# Minibinder design against a Priestia DHH family phosphoesterase

A tyrosine on a surface loop marks the site studied here on a DHH family phosphoesterase from Priestia, possibly a single domain of the enzyme. The binder was a 64-residue miniprotein. All structures and mutation effects were computed, and none was measured.

Target sequence: YYLIPHEEFKETILETLRESYHTENQEFTFTDKHEILLEAEEKKIEKYIYDKQKQIIKERVEIDKIAYNAGIVFADTYQSELGNALCLENEDIDFSVMVDMGRQKIGFRAVKDEINLAEIVGHLGGGGHPKASGCKLTAETFALLVTDHLFKDEEKSE

Starting binder: GLSIRERIRAVAPVVRELVEEHGAAGDPALLEEYQRHFADVALLIKSGRTNPEDDPEILRRAVQ

Structure prediction before any mutation:
Amino acid sequence: YYLIPHEEFKETILETLRESYHTENQEFTFTDKHEILLEAEEKKIEKYIYDKQKQIIKERVEIDKIAYNAGIVFADTYQSELGNALCLENEDIDFSVMVDMGRQKIGFRAVKDEINLAEIVGHLGGGGHPKASGCKLTAETFALLVTDHLFKDEEKSE
Amino acid sequence: GLSIRERIRAVAPVVRELVEEHGAAGDPALLEEYQRHFADVALLIKSGRTNPEDDPEILRRAVQ
């Protein structure tokens, strides 16, 4: 019967992990089926980022009395890839913000050395890594990152 | 940032580390269980279902 691509991906990953365990190197070799699936996924990610870049809201946000340039989007998928790409494509932001309404979580990414998201997002009740952190979507974080920007500056956004 | 290919490639050394840490090298059934968990994690990475602030922790929990 027809095999679902997810099962094919998992089975060949498992086979590769078994093989790499018996070698002294860390080489991980994708099969031809993996390459097809990964290439399709990469194209989906590229389009997702392209569409989300057009939706970016650039605003100054104040966290613990320090103002930052944020690039904000609504996104529930590919947050690592999207967040990093937004920072690379928009050198005028200090970090990107991916608001996941469904999971009620907010993801943050930064690429600049001087930005430590673990400290910054710690003030919002969250944390993580200096370049990748998150917090909960609460009334306070929603106000700070979403409602203050989404509705008030439509005429003045530039 | 790491591409999905690079993130998936990073699974193998994590599996090796955890297998050594938990002494699973001499237990084929336990080794298979660890490897199966990492195949599941690789699929989550490909699908964009792992959230980055979350997950060196998700990898380690998957193999508890």
């Amino acid at each position: 019967y027809y095999l679902i691509p997810h099962e094919e991906f998992k089975e060949t990953i498992l086979e590769t992990l078994r093989e790499s365990y018996h070698t002294e190197n860390q080489e991980f070799t994708f099969t031809d089926k993996h390459e097809i699936l990964l290439e399709a996924e990469e194209k989906k990610i590229e389009k997702y980022i392209y569409d989300k870049q057009k939706q970016i809201i650039k605003e100054r946000v104040e966290i613990d009395k320090i103002a930052y340039n944020a690039g904000i989007v609504f996104a529930d998928t590919y947050q690592s890839e999207l967040g990093n790409a937004l920072c690379l494509e928009n050198e005028d932001i200090d970090f990107s913000v991916m608001v996941d309404m469904g999971r009620q979580k907010i993801g943050f990414r930064a690429v600049k050395d001087e930005i430590n998201l673990a400290e910054i997002v710690g003030h919002l009740g969250g944390g993580g890594h200096p370049k990748a952190s998150g917090c909960k979507l609460t009334a306070e974080t929603f106000a700070l990152l979403v409602t203050d920007h989404l509705f008030k500056d439509e005429e003045k956004s530039e | 940032g790491l591409s999905i290919r690079e993130r998936i490639r990073a699974v193998a050394p994590v599996v090796r580390e955890l297998v050594e840490e938990h002494g699973a090298a001499g237990d084929p059934a336990l080794l298979e269980e660890y490897q199966r968990h990492f195949a599941d994690v690789a699929l989550l990475i490909k699908s964009g279902r792992t959230n980055p602030e979350d997950d060196p922790e998700i990898l380690r929990r998957a193999v508890q």

Each round mutated the parent sequence, meaning the best binder so far. The starting binder could not be placed on the target with confidence.

## Round 1: R7N

The sequence containing R7N was predicted to bind about as tightly as the parent sequence. The mutation replaced a long, positive side chain in the binder's first helix with a short amide. Asn7 made no consistent target contact, and the mutation was not kept.

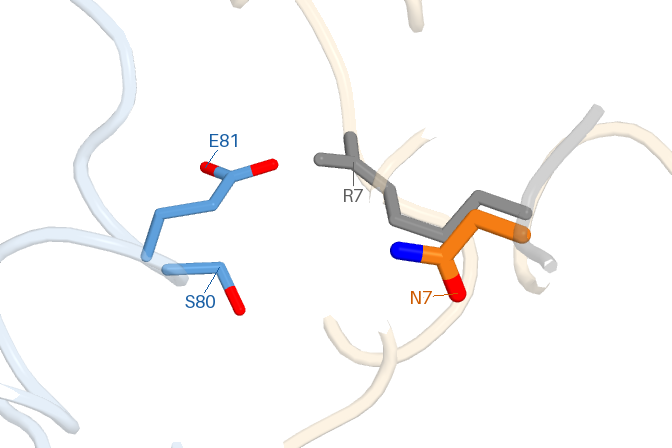
R7N near target Ser80 and Glu81, with the old side chain gray, the new one orange and target residues blue. Here and below, any dashes link polar atoms that lie close in one sampled model; a bond that most other predictions lack is treated as absent in the text.

## Round 2: A39I

Variant A39I showed a computed loss in affinity and was dropped. Isoleucine added branched bulk to the binder's second helix, but with neither version reliably docked, no contact could explain the loss.

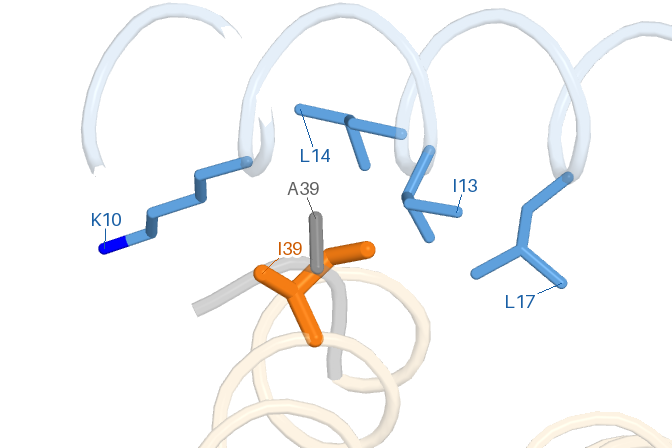
A39I with target Lys10, Ile13, Leu14 and Leu17.

## Round 3: E32D

According to the prediction, E32D bound much like the parent sequence, which was retained. This position in the binder's second helix kept its negative charge on a shorter side chain. Placement remained uncertain for both.

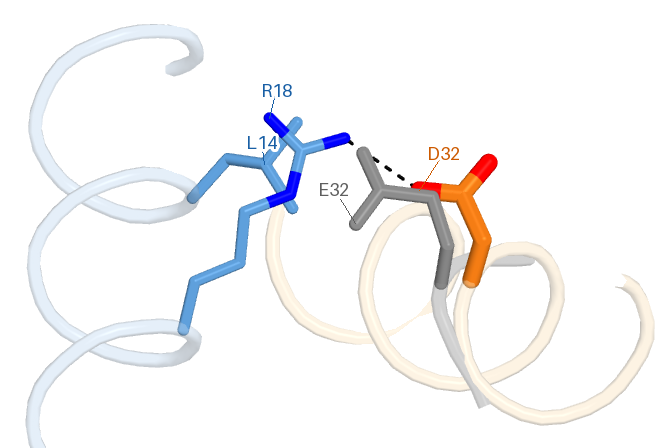
E32D with target Leu14 and Arg18.

## Round 4: I8H

Predicted binding went down with I8H, and it was discarded. A hydrophobic side chain in the binder's first helix became a more polar ring. Neither model had a trustworthy interface from which to read a cause.

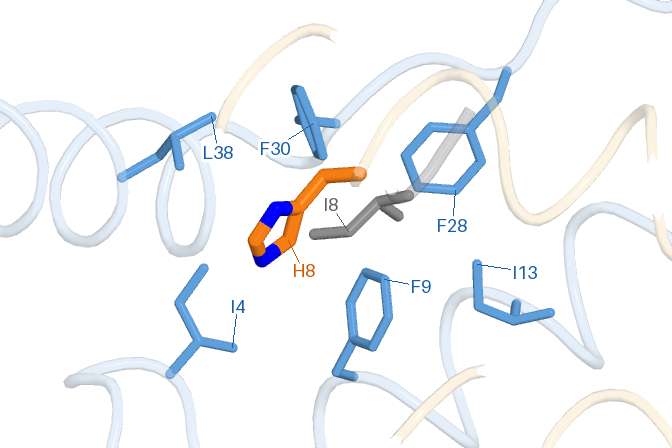
I8H among target Phe9, Ile13, Phe28, Phe30 and Leu38.

## Round 5: R16P+K46Y

Modelled binding improved with R16P+K46Y, and contacts could now be assigned. Binder Pro16, in the first helix, rested against target Gln26. Binder Tyr46, in the second, packed among target His6, Phe9, Leu37, Leu38 and Glu41 and formed a backbone hydrogen bond with target Tyr78.

An aromatic ring plausibly suited this partly hydrophobic pocket better than a charged lysine, although the two mutations were not tested separately. Both entered the parent sequence.

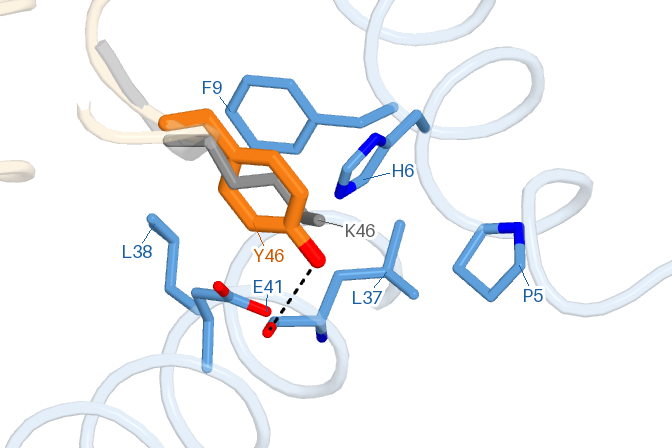
K46Y with target His6, Phe9, Leu37, Leu38 and Glu41.

## Round 6: E32K

The affinity of E32K was estimated to be far lower than that of the parent sequence. Glu32, in the binder's second helix, had formed a salt bridge with target Arg18. Lysine probably turned that attraction into repulsion, and the variant had no dependable placement. Glu32 stayed.

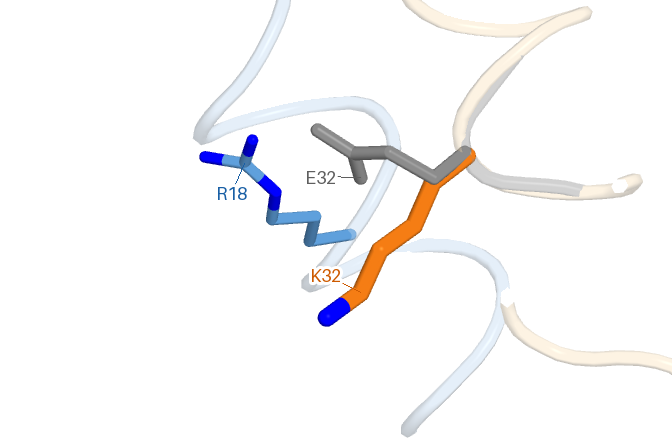
E32K beside target Arg18, with the variant laid onto the parent's pose.

## Round 7: R49Y

The sequence containing R49Y was predicted to bind far more loosely and was rejected. Binder Arg49, in a loop, had lain close to target Arg103. Removing one of two neighboring positive charges might have seemed helpful, yet the tyrosine variant no longer docked convincingly. The contacts did not explain this.

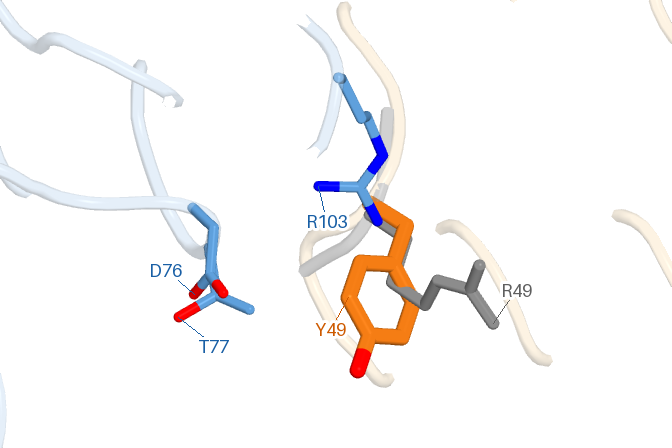
R49Y near target Asp76, Thr77 and Arg103.

## Round 8: D40R

Variant D40R suffered a large computed loss in affinity. Asp40, in the binder's second helix, had been paired with target Lys10. Arginine removed the acidic half of that salt bridge and presumably repelled the lysine, leaving the binder's position uncertain. Asp40 was kept.

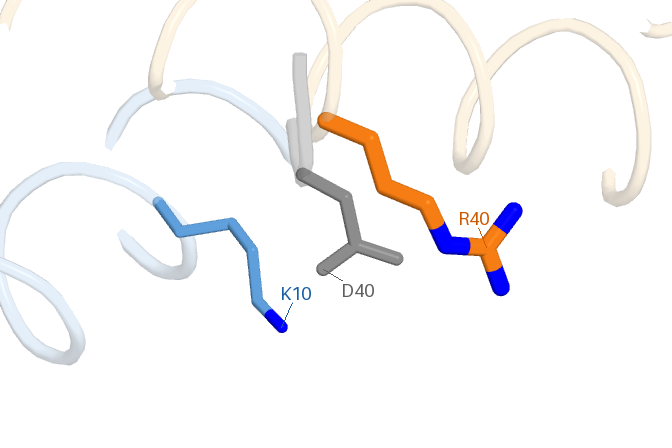
D40R beside target Lys10.

## Round 9: N51R+E53G

By the prediction, N51R+E53G bound worse than the parent sequence and was set aside. Binder Asn51, in a loop, had hydrogen-bonded to target Arg109. Binder Glu53, in the third helix, had formed a salt bridge with the same arginine and touched target His129.

The variant lacked a reliable pose. Adding positive charge near Arg109 and removing its acidic partner were both plausible causes, and their effects could not be separated.

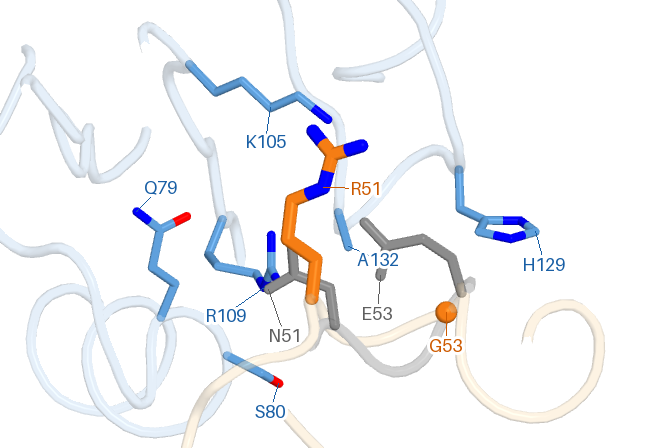
N51R+E53G near target Ser80, Arg109 and His129, with the variant laid onto the parent's pose.

## Round 10: Y46P

Predicted binding fell with Y46P, and the docking became uncertain. Binder Tyr46 had filled the pocket lined by target His6, Phe9, Leu37, Leu38 and Glu41. Proline offered much less packing surface and may also have distorted the second helix near the backbone bond to target Tyr78. Tyrosine remained.

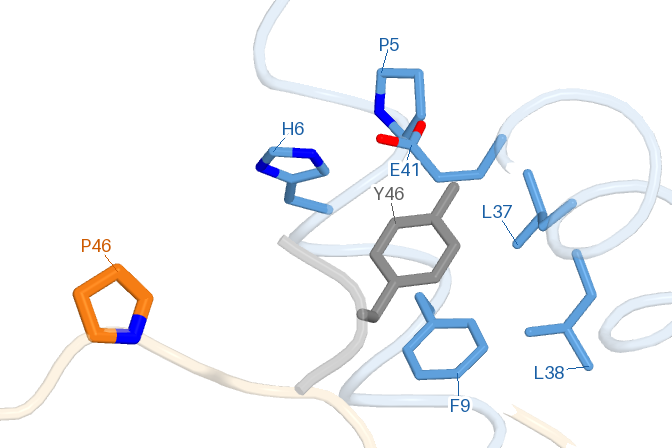
Y46P with target His6, Phe9, Leu37, Leu38 and Glu41, with the variant laid onto the parent's pose.

## Round 11: G1S+V15L+A25L

In the model, G1S+V15L+A25L improved binding. Binder Ser1 only grazed target Asn84, as glycine had. In the binder's first helix, Val15 had touched target Tyr21, whereas Leu15 lay against target Leu17. Loop residue Ala25 had made no lasting contact, but Leu25 reached Tyr21, as did binder Val19. At target Arg109, binder Asp54 gained a salt bridge while binder Asn51 lost its hydrogen bond.

Fuller hydrophobic coverage of Leu17 and Tyr21 was a likely benefit, though no single mutation could be credited. All three were carried forward.

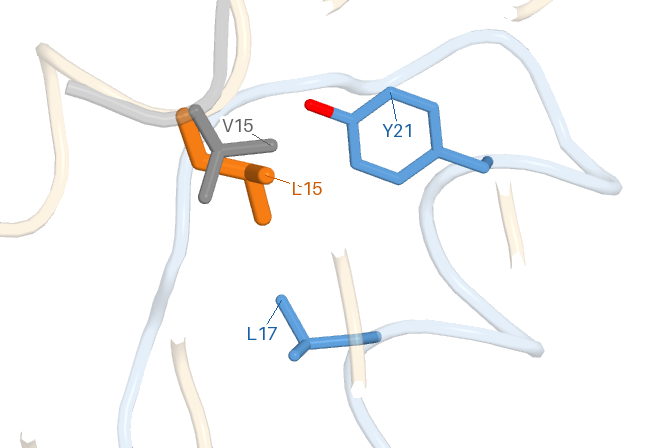
V15L with target Leu17 and Tyr21.

## Round 12: Q35F

The affinity of Q35F was estimated to be higher than that of the parent sequence, and it was adopted. Gln35, in the binder's second helix, had packed against target Leu17 and Arg18 and hydrogen-bonded to the Leu17 backbone. Phe35 gave up that bond, kept both packing partners and added target Tyr21. A nonpolar ring apparently served this patch better than an amide.

Elsewhere, binder Asn51 regained its bond to target Arg109, and binder Pro52 met target Ser80. Binder Pro16 left target Gln26, and binder Val19 and Leu25 left Tyr21.

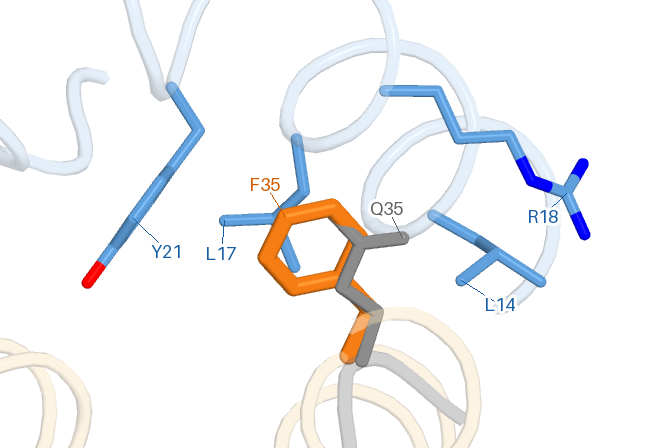
Q35F with target Leu14, Leu17, Arg18 and Tyr21.

## Round 13: P56E

The sequence containing P56E was predicted to bind more tightly and became the parent sequence. Neither proline nor glutamate at this position in the binder's third helix made steady target contact. Binder Pro16 returned to target Gln26, and binder Val19 and Leu25 returned to target Tyr21, while binder Leu15 lost a contact with that tyrosine. Any benefit was presumably indirect, perhaps through the binder's fold or overall charge.

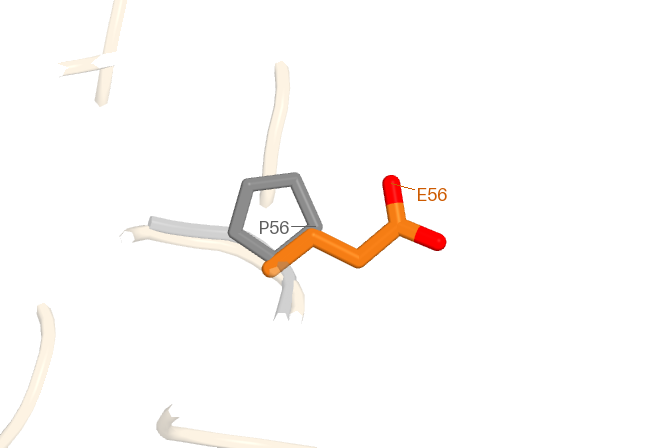
P56E, with no target residue close enough to be drawn.

## Round 14: R7G+L15I+E32D

Variant R7G+L15I+E32D showed a steep computed loss in affinity and was not kept. Binder Arg7 had formed a salt bridge with target Glu81, Leu15 had packed against target Leu17, and Glu32 had paired with target Arg18. The variant could not be placed reliably.

Glycine removed a charge and could have weakened the first helix, isoleucine altered the packing shape, and aspartate shortened the acid's reach. Any of these might have contributed. The neutral result for E32D in round 3 said little here, because that binder lacked a settled interface.

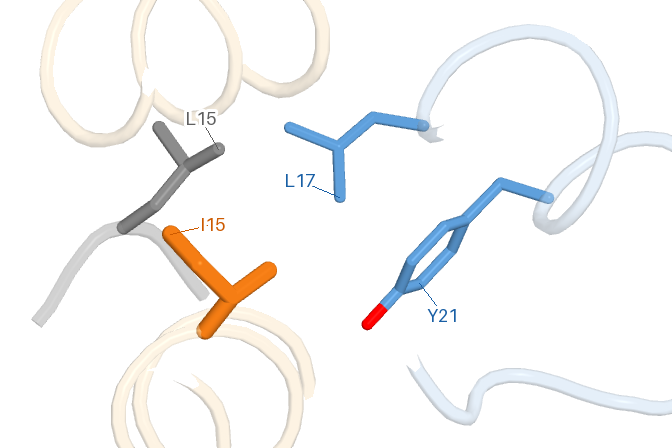
L15I with target Leu17 and Tyr21.

## Round 15: S47Y

According to the prediction, S47Y bound far worse than the parent sequence. Ser47, at the end of the binder's second helix, had only brushed target His6, Thr77 and Tyr78. Tyr47 packed against His6, but binder Tyr46 lost its own contact with that histidine, and binder Pro16 lost target Gln26. The added ring seemed to crowd its neighbor and shift the binder, so serine stayed.

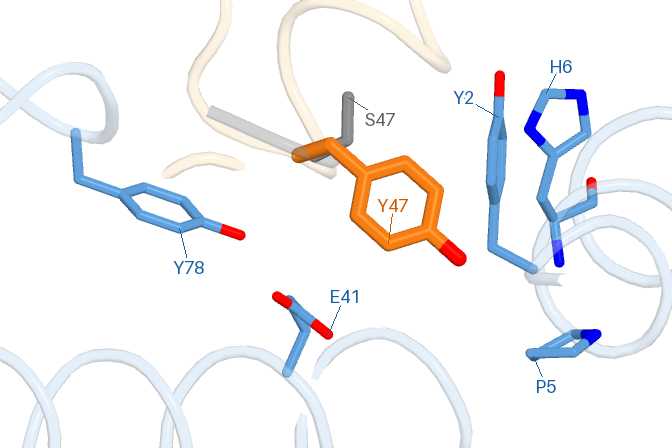
S47Y with target Tyr2, Pro5, His6, Glu41 and Tyr78.

## Round 16: S3Q+F35K+I45V

Predicted binding dropped sharply with S3Q+F35K+I45V, which had no credible pose and was discarded. Binder Ser3 and Ile45 had made only glancing contact with target Glu42 and Tyr78, respectively, whereas binder Phe35 had covered target Leu17, Arg18 and Tyr21. Lysine at position 35 was the likeliest cause, since it replaced a ring with a positive charge beside Arg18, but it was not tested alone.

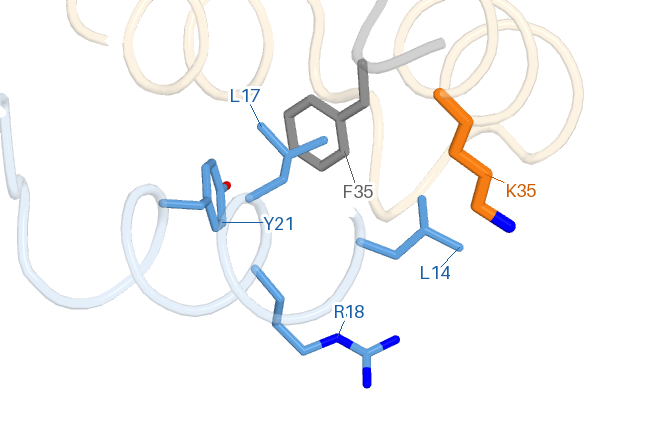
F35K with target Leu14, Leu17, Arg18 and Tyr21.

## Round 17: R9W+L15M+L43T

Modelled binding was severely impaired by R9W+L15M+L43T, and the parent sequence was retained. Binder Trp9 kept the packing of Arg9 against target Phe30 but lost its salt bridge to target Glu35. Binder Met15 touched target Ser20 and Gln26 instead of Leu17. Binder Thr43 still met target His6 but, unlike Leu43, missed Lys10. Binder Ser47 gained contact with His6, while binder Leu25 lost target Tyr21.

The lost charge pair and the reduced hydrophobic packing could each have mattered.

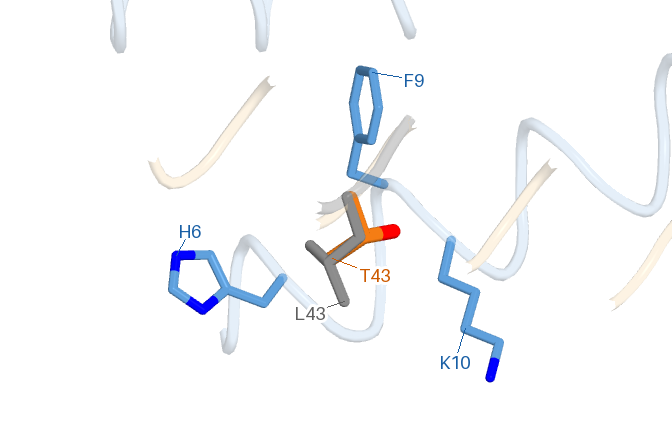
L43T with target His6, Phe9 and Lys10.

## The best design

The best binder came from round 13 and carried G1S+V15L+R16P+A25L+Q35F+K46Y+P56E. Its predicted binding was far better than that of the starting binder, and its interface was modelled with confidence.

Final binder: SLSIRERIRAVAPVLPELVEEHGALGDPALLEEYFRHFADVALLIYSGRTNPEDDEEILRRAVQ

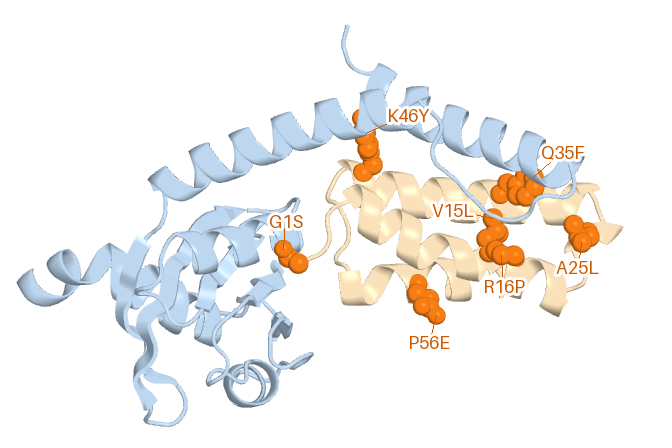
The final complex, with the target pale blue, the binder pale orange and side chains that differ from the start as orange spheres.

## What the target wanted from a binder

The predictions favored two aromatic anchors on the binder's second helix: Tyr46 in the pocket of target His6, Phe9, Leu37, Leu38 and Glu41, and Phe35 against target Leu17, Arg18 and Tyr21. Between them, binder Phe38, Ala39 and Leu43 covered the target helix from His6 to Leu17. Binder Leu15, Val19, Leu25 and Leu31 extended the nonpolar packing around target Leu17 and Tyr21. Binder Ile4 lay against target Leu38 and Ile45, and binder Ile8 against target Phe9 and Phe30.

The models also favored complementary charges, most clearly acids at binder positions 32 and 40, facing target Arg18 and Lys10. Less directly supported were binder Asn51 and Glu53 at target Arg109, binder Arg7 at target Glu81, and binder Arg5 and Arg9 at target Glu35. Glutamate was preferred to proline at binder position 56 despite making no steady contact.

The predictions argued against positive charges at binder positions 32 and 40, proline at 46 and a bulky ring at 47. Replacing binder Arg49 with tyrosine was also costly, even though it removed an apparent charge clash.